Designing a minibinder against a DUF4440 domain-containing protein

The binder covers a surface formed by strands, neighbouring loops and one helix of the target, a DUF4440 domain-containing protein from Actinomycetes. All structures and binding effects described here are computed predictions rather than experimental measurements.

Target sequence: MRENDEVGQVLELERQLQRAETRRDRSRLVALLADDFVEIGASGVVWTKQSILELLGGESTADGIIEVHDLSGRILDVGVVLVQWTSRRSGRRARRSSIWRRTSDGWELVHHQGTPVVDGPPDRTG

Starting binder, 78 residues: SELVEELRRLVAEAERKMRKLLAKVQAGKASPEDYRLLRIYDDEIVEYKMILDRPGEVDDEELRRIIEEAANLVAIPI

In silico complex, binder last:
């Protein structure tokens, strides 16, 4: 498989993870998240695969749509892809990074972290 | 200002409650509601701190609304 094909595959998987139908599909999430998956939350909370599955499995109503902007990826090493994008959800934006690792069956998400973006007026020189 | 100090107090309370939720998760005692609240605390605390870092960025009316929101959040029993 060529490197461009691998990045393209990973970018599609990142997009799929943001779709409501995927986030409601526990078996799909279990397949996409590495057993050692970690997400660092906005205030530094460490979310594991188990805690993310519990979080998403406990929601019964759709949250706002997660918009994916400026999605890009690059190969860091054989079988390792870094993905970066900007999210928008319910009026809030965050810069996000994900690390995907190749498996025998495809790709799994190993790490995700978002940093909130300040949406206030531009800073002014005092 | 009095409003900024009130928000600072509420953020400290929210951090304490977030730590309590984390302890429940680590002990295997978290309910589905606890996970939902943990995510809300995780997201909201940083938003409040960004306001505290730049207190002149919001007017008093908006700050009072944010304080009311934070007070309602920390009032939820854990």
């Amino acid at each position: 498989m060529r490197e461009n094909d691998e990045v393209g595959q990973v970018l599609e998987l990142e997009r799929q993870l943001q779709r409501a139908e995927t986030r409601r599909d526990r078996s799909r999430l279990v397949a996409l998240l590495a057993d050692d998956f970690v997400e660092i939350g906005a205030s530094g909370v460490v979310w594991t695969k188990q805690s993310i599955l519990e979080l998403l499995g406990g929601e019964s109503t759709a949250d706002g749509i997660i918009e994916v902007h400026d999605l890009s990826g690059r190969i860091l090493d054989v079988g390792v892809v870094l993905v970066q994008w900007t999210s928008r959800r319910s009026g809030r934006r965050a810069r996000r990074s994900s690390i995907w690792r190749r498996t025998s069956d495809g790709w799994e998400l190993v790490h995700h972290q978002g940093t909130p973006v300040v949406d206030g007026p531009p800073d002014r020189t005092g | 200002s009095e409003l900024v100090e009130e928000l600072r107090r509420l953020v400290a309370e929210a951090e304490r409650k977030m730590r309590k939720l984390l302890a429940k998760v680590q002990a295997g005692k978290a309910s589905p509601e606890d996970y939902r609240l943990l995510r809300i605390y995780d997201d909201e605390i940083v938003e409040y701190k960004m306001i505290l870092d730049r207190p002149g960025e919001v007017d008093d009316e908006e700050l009072r609304r944010i304080i009311e929101e934070a007070a309602n959040l920390v009032a939820i029993p854990i």

The binder lays its second helix across this surface, with smaller contributions from its first helix and a loop. Each trial is compared with the reference, the best design so far.

What happens when the binder's Arg39 goes to Val and Arg54 to Phe?

Prediction: The pair comes out far behind, with no reliable docking. In the reference, second-helix Arg39 forms a salt bridge with target Glu39 and packs against target Trp47 and Leu55, while loop residue Arg54 pairs with target Asp123. Neither replacement can form a salt bridge, which may explain the loss.

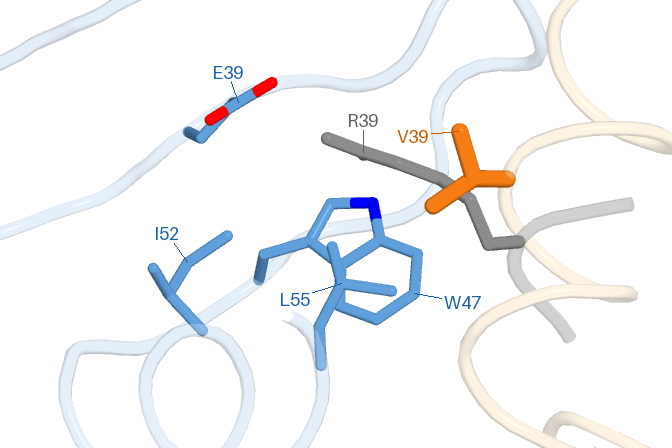
Arg39 to Val near target Glu39, Trp47 and Leu55, with the old side chain gray, the new one orange and target residues blue. The close-ups each come from a single predicted structure, whose polar contacts are dashed; the discussion ignores those that don't recur across predictions.

What about binder Leu22 to Phe with Asp42 to Tyr?

Prediction: These edits are predicted to be very harmful, leaving the pose uncertain. First-helix Leu22 rests on target Val45. Second-helix Asp42 hydrogen-bonds to target Trp47 and the backbone of target Ala42 and Ser43, a snug site that probably cannot accommodate tyrosine.

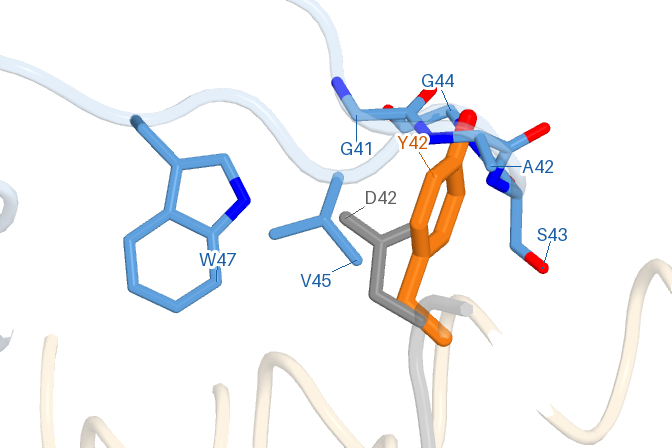
Asp42 to Tyr, overlaid on the reference pose, near target Ala42, Ser43 and Trp47.

How does binder Arg39 to Val fare alongside Ile45 to Leu?

Prediction: The variant falls far behind and has no dependable pose. Ile45, also in the second helix, only grazes target Ser43. Suspicion falls on Val39, which has neither the reach nor the charge to engage target Glu39.

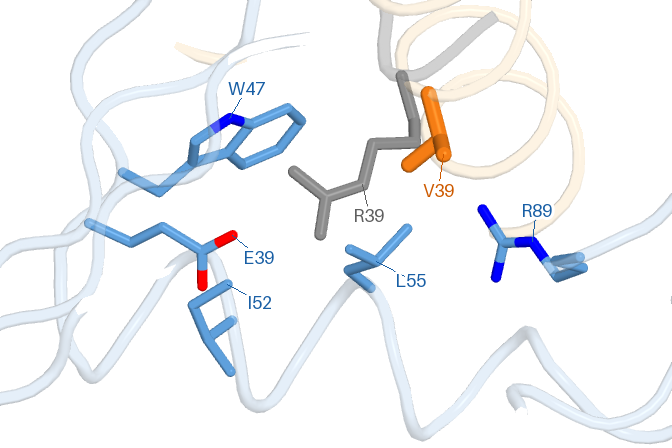
Arg39 to Val beside target Glu39, Trp47 and Leu55.

What if binder Leu38 goes to Tyr and Glu57 to Asp?

Prediction: The combination is strongly harmful, and no clear binding arrangement emerges. Second-helix Leu38 packs against target Val45 and Trp47, where tyrosine may fit poorly. Loop residue Glu57 lies near the like charge of target Asp123, and aspartate keeps that charge.

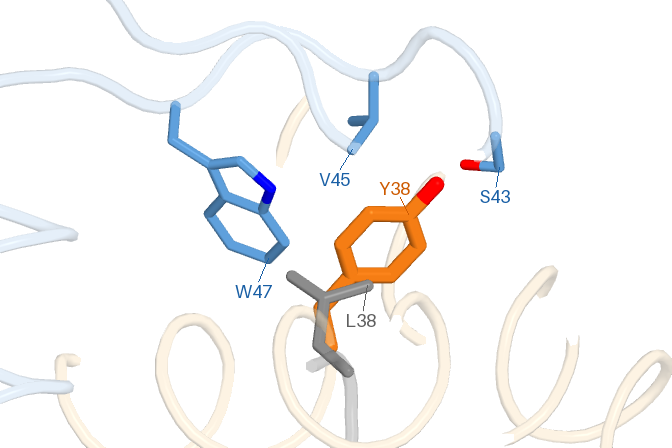
Leu38 to Tyr beside target Val45 and Trp47.

What comes of binder Asp43 to His with Arg54 to His?

Prediction: This design comes out behind. Second-helix position 43 brushes target Ala42 either way, but His54 trades the salt bridge with target Asp123 for a faint touch on target Val118. Binder Asp42 also loses its hydrogen bond to target Trp47, and binder Arg39 nears the like charge of target Arg23. Any of these could contribute.

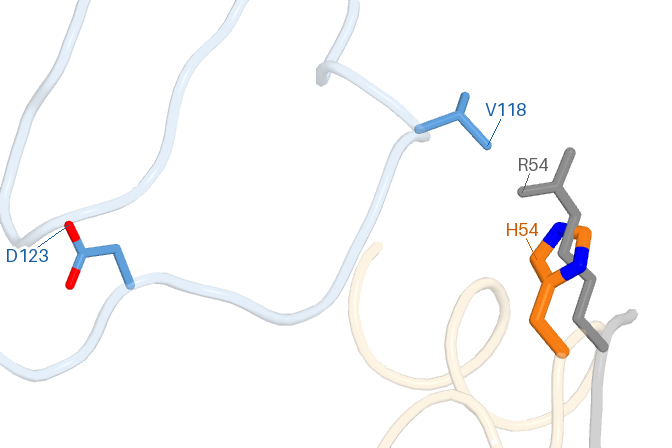
Arg54 to His near target Val118 and Asp123.

How do binder Leu38 to Val and Asp43 to Ser perform?

Prediction: They come out far behind, without a trustworthy pose. Valine may be too short to reproduce leucine's packing on target Val45 and Trp47. Asp43 has only marginal contact with target Ala42, but losing its charge could also matter.

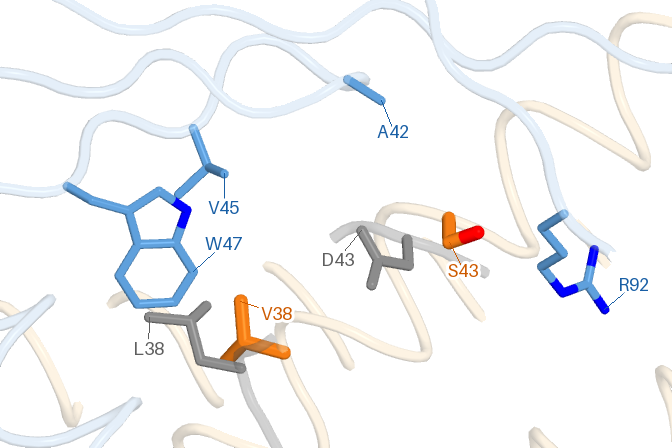
Leu38 to Val and Asp43 to Ser near target Ala42, Val45, Trp47 and Arg92.

What does binder Arg36 to Ile do?

Prediction: The edit is helpful and is carried forward in the new reference. Arg36, in the second helix, only skims target Leu55, whereas isoleucine packs against Gly58 in the target's helix. Binder Tyr35 gains packing on target Leu55, although first-helix contacts with target Ser43 and Val45 loosen. A compact hydrophobic group plausibly suits the surface left open by glycine.

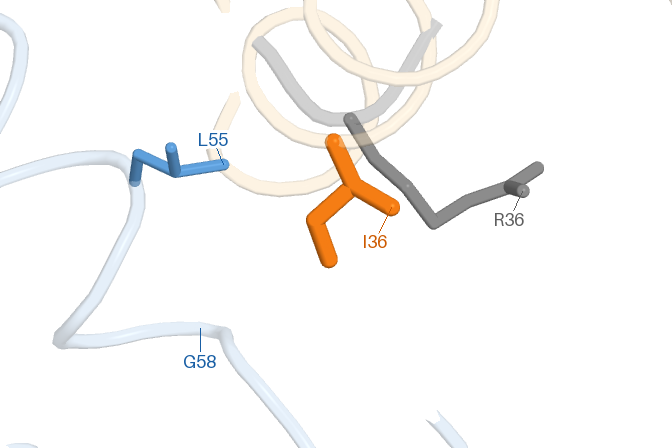
Arg36 to Ile beside target Leu55 and Gly58.

What follows from binder Tyr35 to Ser with Glu44 to Asp?

Prediction: This second-helix pair is very harmful, and docking becomes uncertain. Serine cannot match the ring of Tyr35, which covers target Ser51, Glu54 and Leu55. Aspartate keeps the charge that pairs Glu44 with target Arg92, but may lack the reach.

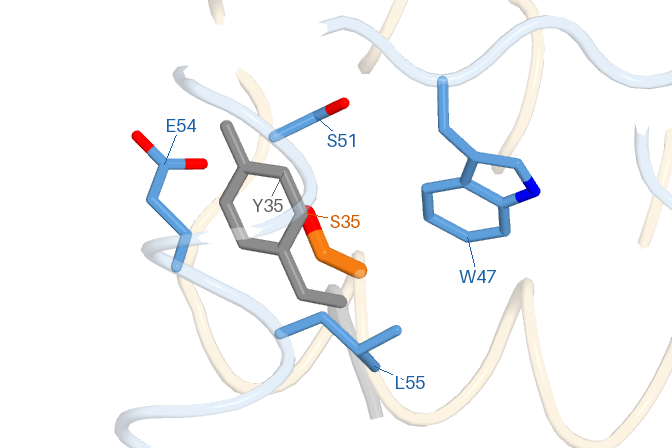
Tyr35 to Ser near target Ser51, Glu54 and Leu55.

And binder Tyr35 to Ile with Arg39 to Met?

Prediction: The design trails far behind, with no convincing pose. Isoleucine lacks the broad ring that lies on the target's helix. Methionine might mimic arginine's packing on target Trp47 and Leu55, but cannot replace its salt bridge. The two effects cannot be separated.

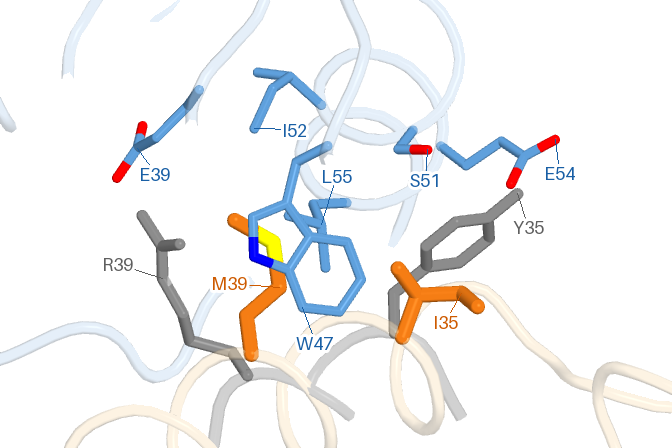
Arg39 to Met and Tyr35 to Ile near target Glu39, Trp47, Ser51 and Leu55.

What is the effect of binder Tyr41 to Ser?

Prediction: This single edit is severely harmful, and the binder finds no reliable placement. Second-helix Tyr41 hardly meets target Ser43, so direct contacts do not explain the result. Its ring may support the binder's own fold.

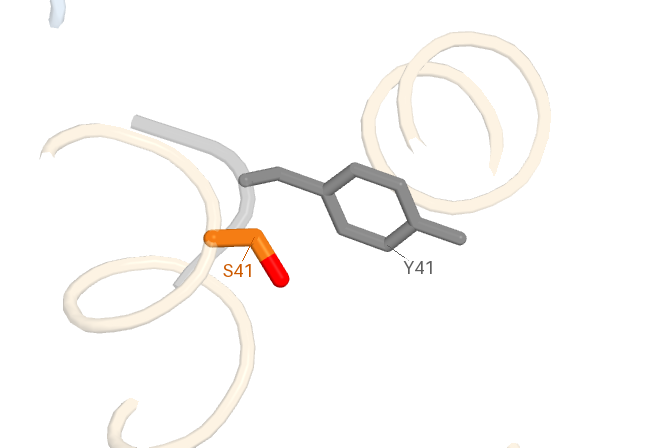
Tyr41 to Ser, with no target residue near enough to be drawn.

What happens with binder Arg39 to His?

Prediction: It comes out far behind and leaves the pose unresolved, showing that changing this position alone is enough. Histidine is shorter and mostly neutral, so it probably cannot both pair with target Glu39 and lie across target Trp47 and Leu55.

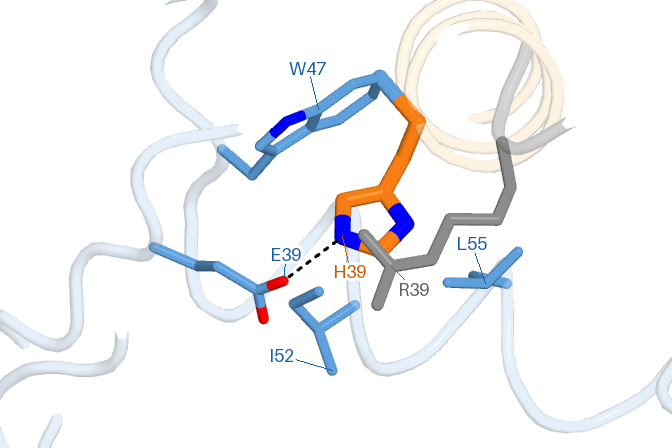
Arg39 to His beside target Glu39, Trp47 and Leu55.

What about binder Glu47 to Asp with Glu57 to Asn?

Prediction: The pair is predicted to be very harmful. Second-helix Asp47 keeps glutamate's packing on target Arg92 and even adds a salt bridge, while position 57 has no lasting contact before or after. However, hydrogen bonds from the backbone of binder Asp42 and Val46 to target Ser43 disappear, which may outweigh the gains.

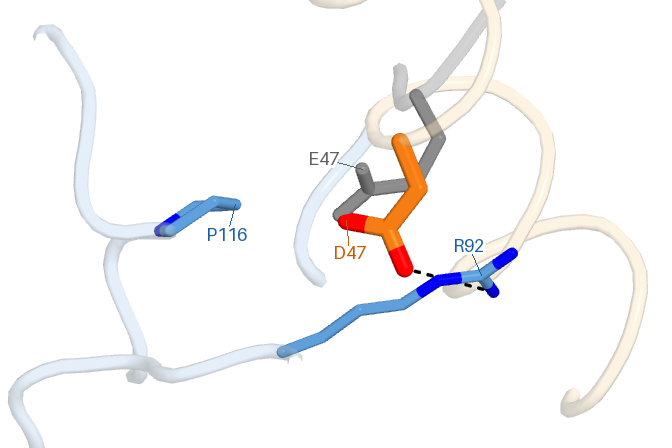
Glu47 to Asp near target Arg92 and Pro116.

How does binder Ile45 to Leu fare with Glu57 to Ile?

Prediction: The edits are harmless but bring no advantage, so the reference stands. Leu45 grazes target Ser43 as isoleucine does, Ile57 gains packing on target Val118, and binder Glu47 switches from packing on target Arg92 to a salt bridge. Tolerance of Leu45 further implicates Val39 in their earlier pairing.

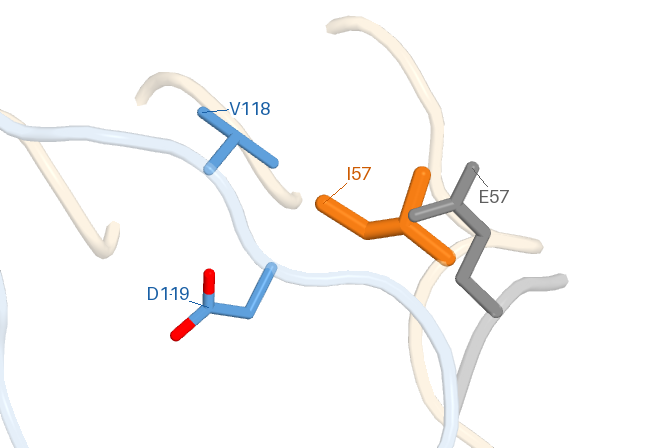
Glu57 to Ile near target Val118 and Asp119.

What if binder Glu44 goes to Pro and Glu57 to Arg?

Prediction: The variant lands far behind. Pro44 packs on target Arg92 but loses the salt bridge, and Arg57 only brushes target Asp119. Proline may also distort the second helix, consistent with binder Leu38 losing contact with target Val45 and binder Asp42 losing a backbone hydrogen bond to target Ser43.

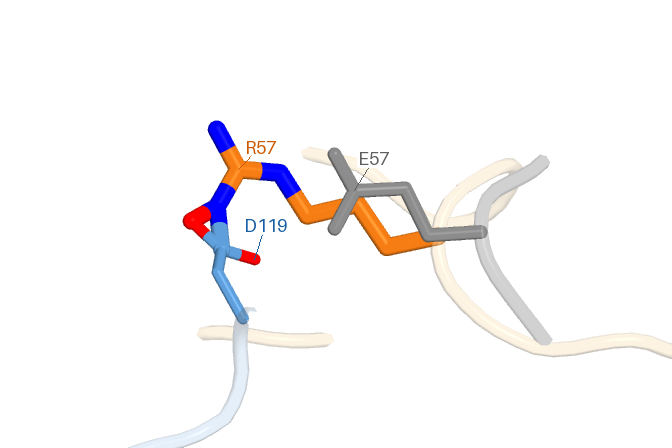
Glu57 to Arg near target Asp119, with the old binder overlaid on the new pose.

What results from binder Asp42 to Met with Arg54 to Asn?

Prediction: Together they are strongly harmful, yielding no credible docking. Methionine cannot reproduce aspartate's side-chain hydrogen bonds at the target's Ala42 and Ser43 loop, the likelier cause. Arg54, which in this reference packs on target Val118, is also shortened.

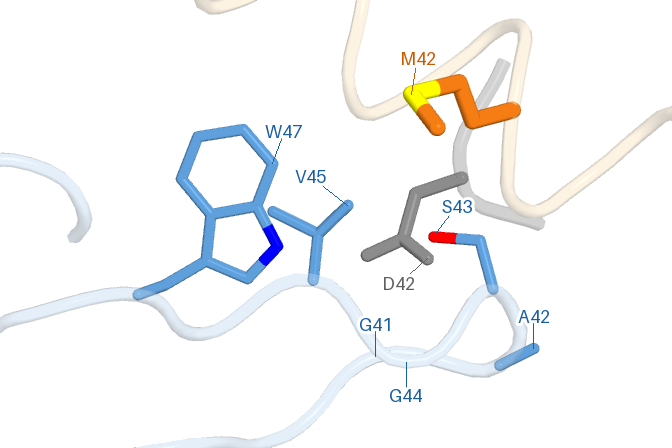
Asp42 to Met near target Ala42, Ser43 and Trp47.

How do binder Met50 to Leu and Arg54 to Glu perform?

Prediction: They come out level with the reference and are not kept. Second-helix Leu50 preserves methionine's hydrophobic packing on target Val118. Glu54 loses contact with that residue, while binder Met18 regains packing on target Ser43. Arginine therefore appears dispensable at position 54 here.

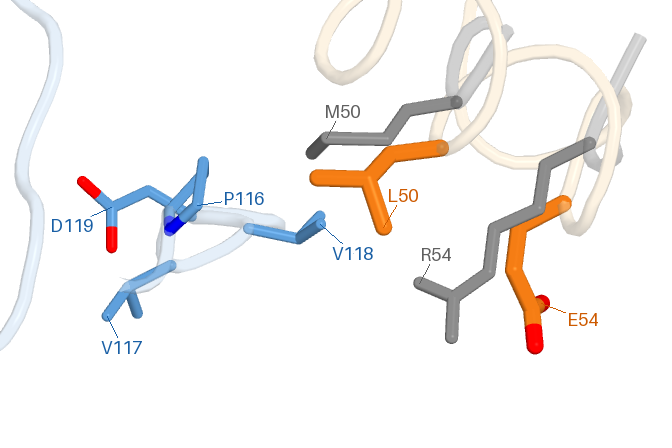
Met50 to Leu and Arg54 to Glu near target Pro116, Val118 and Asp119.

What does binder Ile36 to Leu do together with Glu44 to Lys?

Prediction: This pair comes out behind. Leu36 still packs on target Gly58, but Lys44 loses the salt bridge with target Arg92 and makes no stable contact. Backbone hydrogen bonds to target Ser43 are lost too. Charge reversal beside an arginine is the more plausible cause, though it is not isolated.

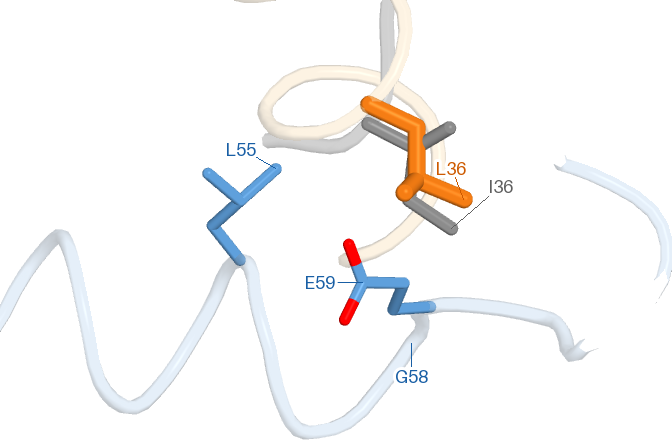
Ile36 to Leu near target Leu55, Gly58 and Glu59.

What happens with binder Tyr41 to Asn and Val46 to Ile?

Prediction: The edits are very harmful, and no pose can be trusted. Second-helix Val46 nestles against target Ala42 and Pro116, where isoleucine might crowd. Yet losing the ring at position 41 could suffice, as it does with serine.

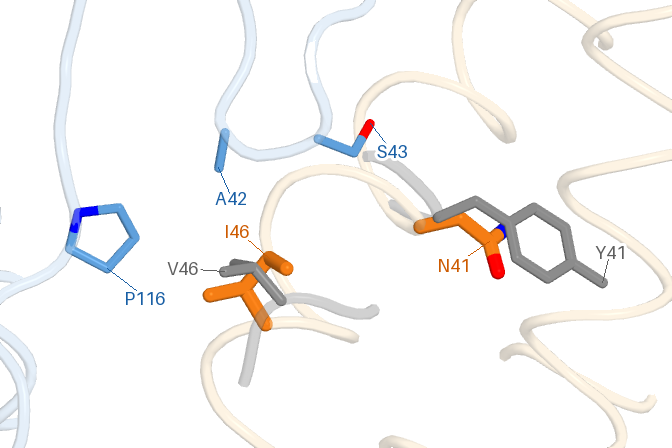
Val46 to Ile and Tyr41 to Asn near target Ala42, Ser43 and Pro116.

What about binder Leu22 to Ile with Glu57 to Gln?

Prediction: The pair comes out ahead, and both edits are carried forward. Position 22 lightly touches target Val45 either way, and position 57 still has no consistent contact. Binder Met18 regains packing on target Ser43, but that also occurs in unimproved variants, so the contacts do not explain the gain and neither edit can take sole credit.

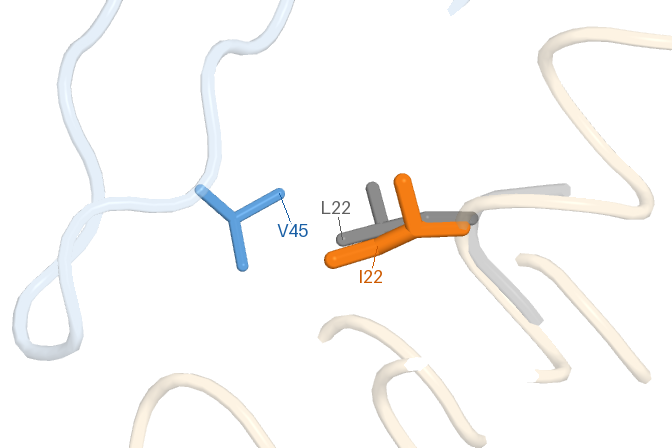
Leu22 to Ile beside target Val45.

The best design overall carries Leu22 to Ile, Arg36 to Ile and Glu57 to Gln. It comes out far ahead of the start in the prediction, with a confidently modelled interface.

Final sequence: SELVEELRRLVAEAERKMRKLIAKVQAGKASPEDYILLRIYDDEIVEYKMILDRPGQVDDEELRRIIEEAANLVAIPI

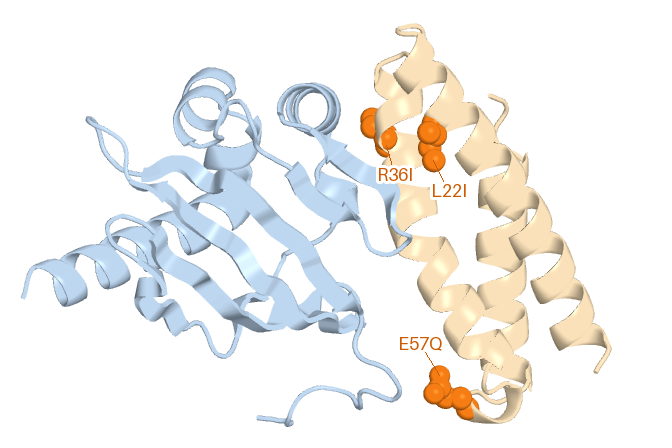
The final complex, with the target pale blue, the binder pale orange and side chains that differ from the start as orange spheres.

For this target, the predictions favor a helix anchored by two charged binder residues: Arg39, long and positive, reaching target Glu39 across Trp47 and Leu55, and Asp42, small and able to accept hydrogen bonds from target Ala42, Ser43 and Trp47. They also favor acidic groups facing the target's arginines, with binder Glu44 pairing with Arg92 and, in the final model, binder Asp43 with Arg89.

Around these, the predictions favor fitted packing: binder Tyr35 and Ile36 on the target's helix, binder Leu38 on target Val45 and Trp47, binder Met18 on target Ser43 and Val45, binder Val46 on target Ala42 and Pro116, and methionine or leucine at binder position 50 on target Val118. The binder's loop positions 54 and 57 appear more forgiving.

The clearest changes to avoid are replacing binder Arg39 and shrinking binder Tyr41, despite its minimal target contact. Paired edits also argue against bulky residues at binder position 42, losing the ring at 35, resizing 38, proline or lysine at 44, and shortening Glu47.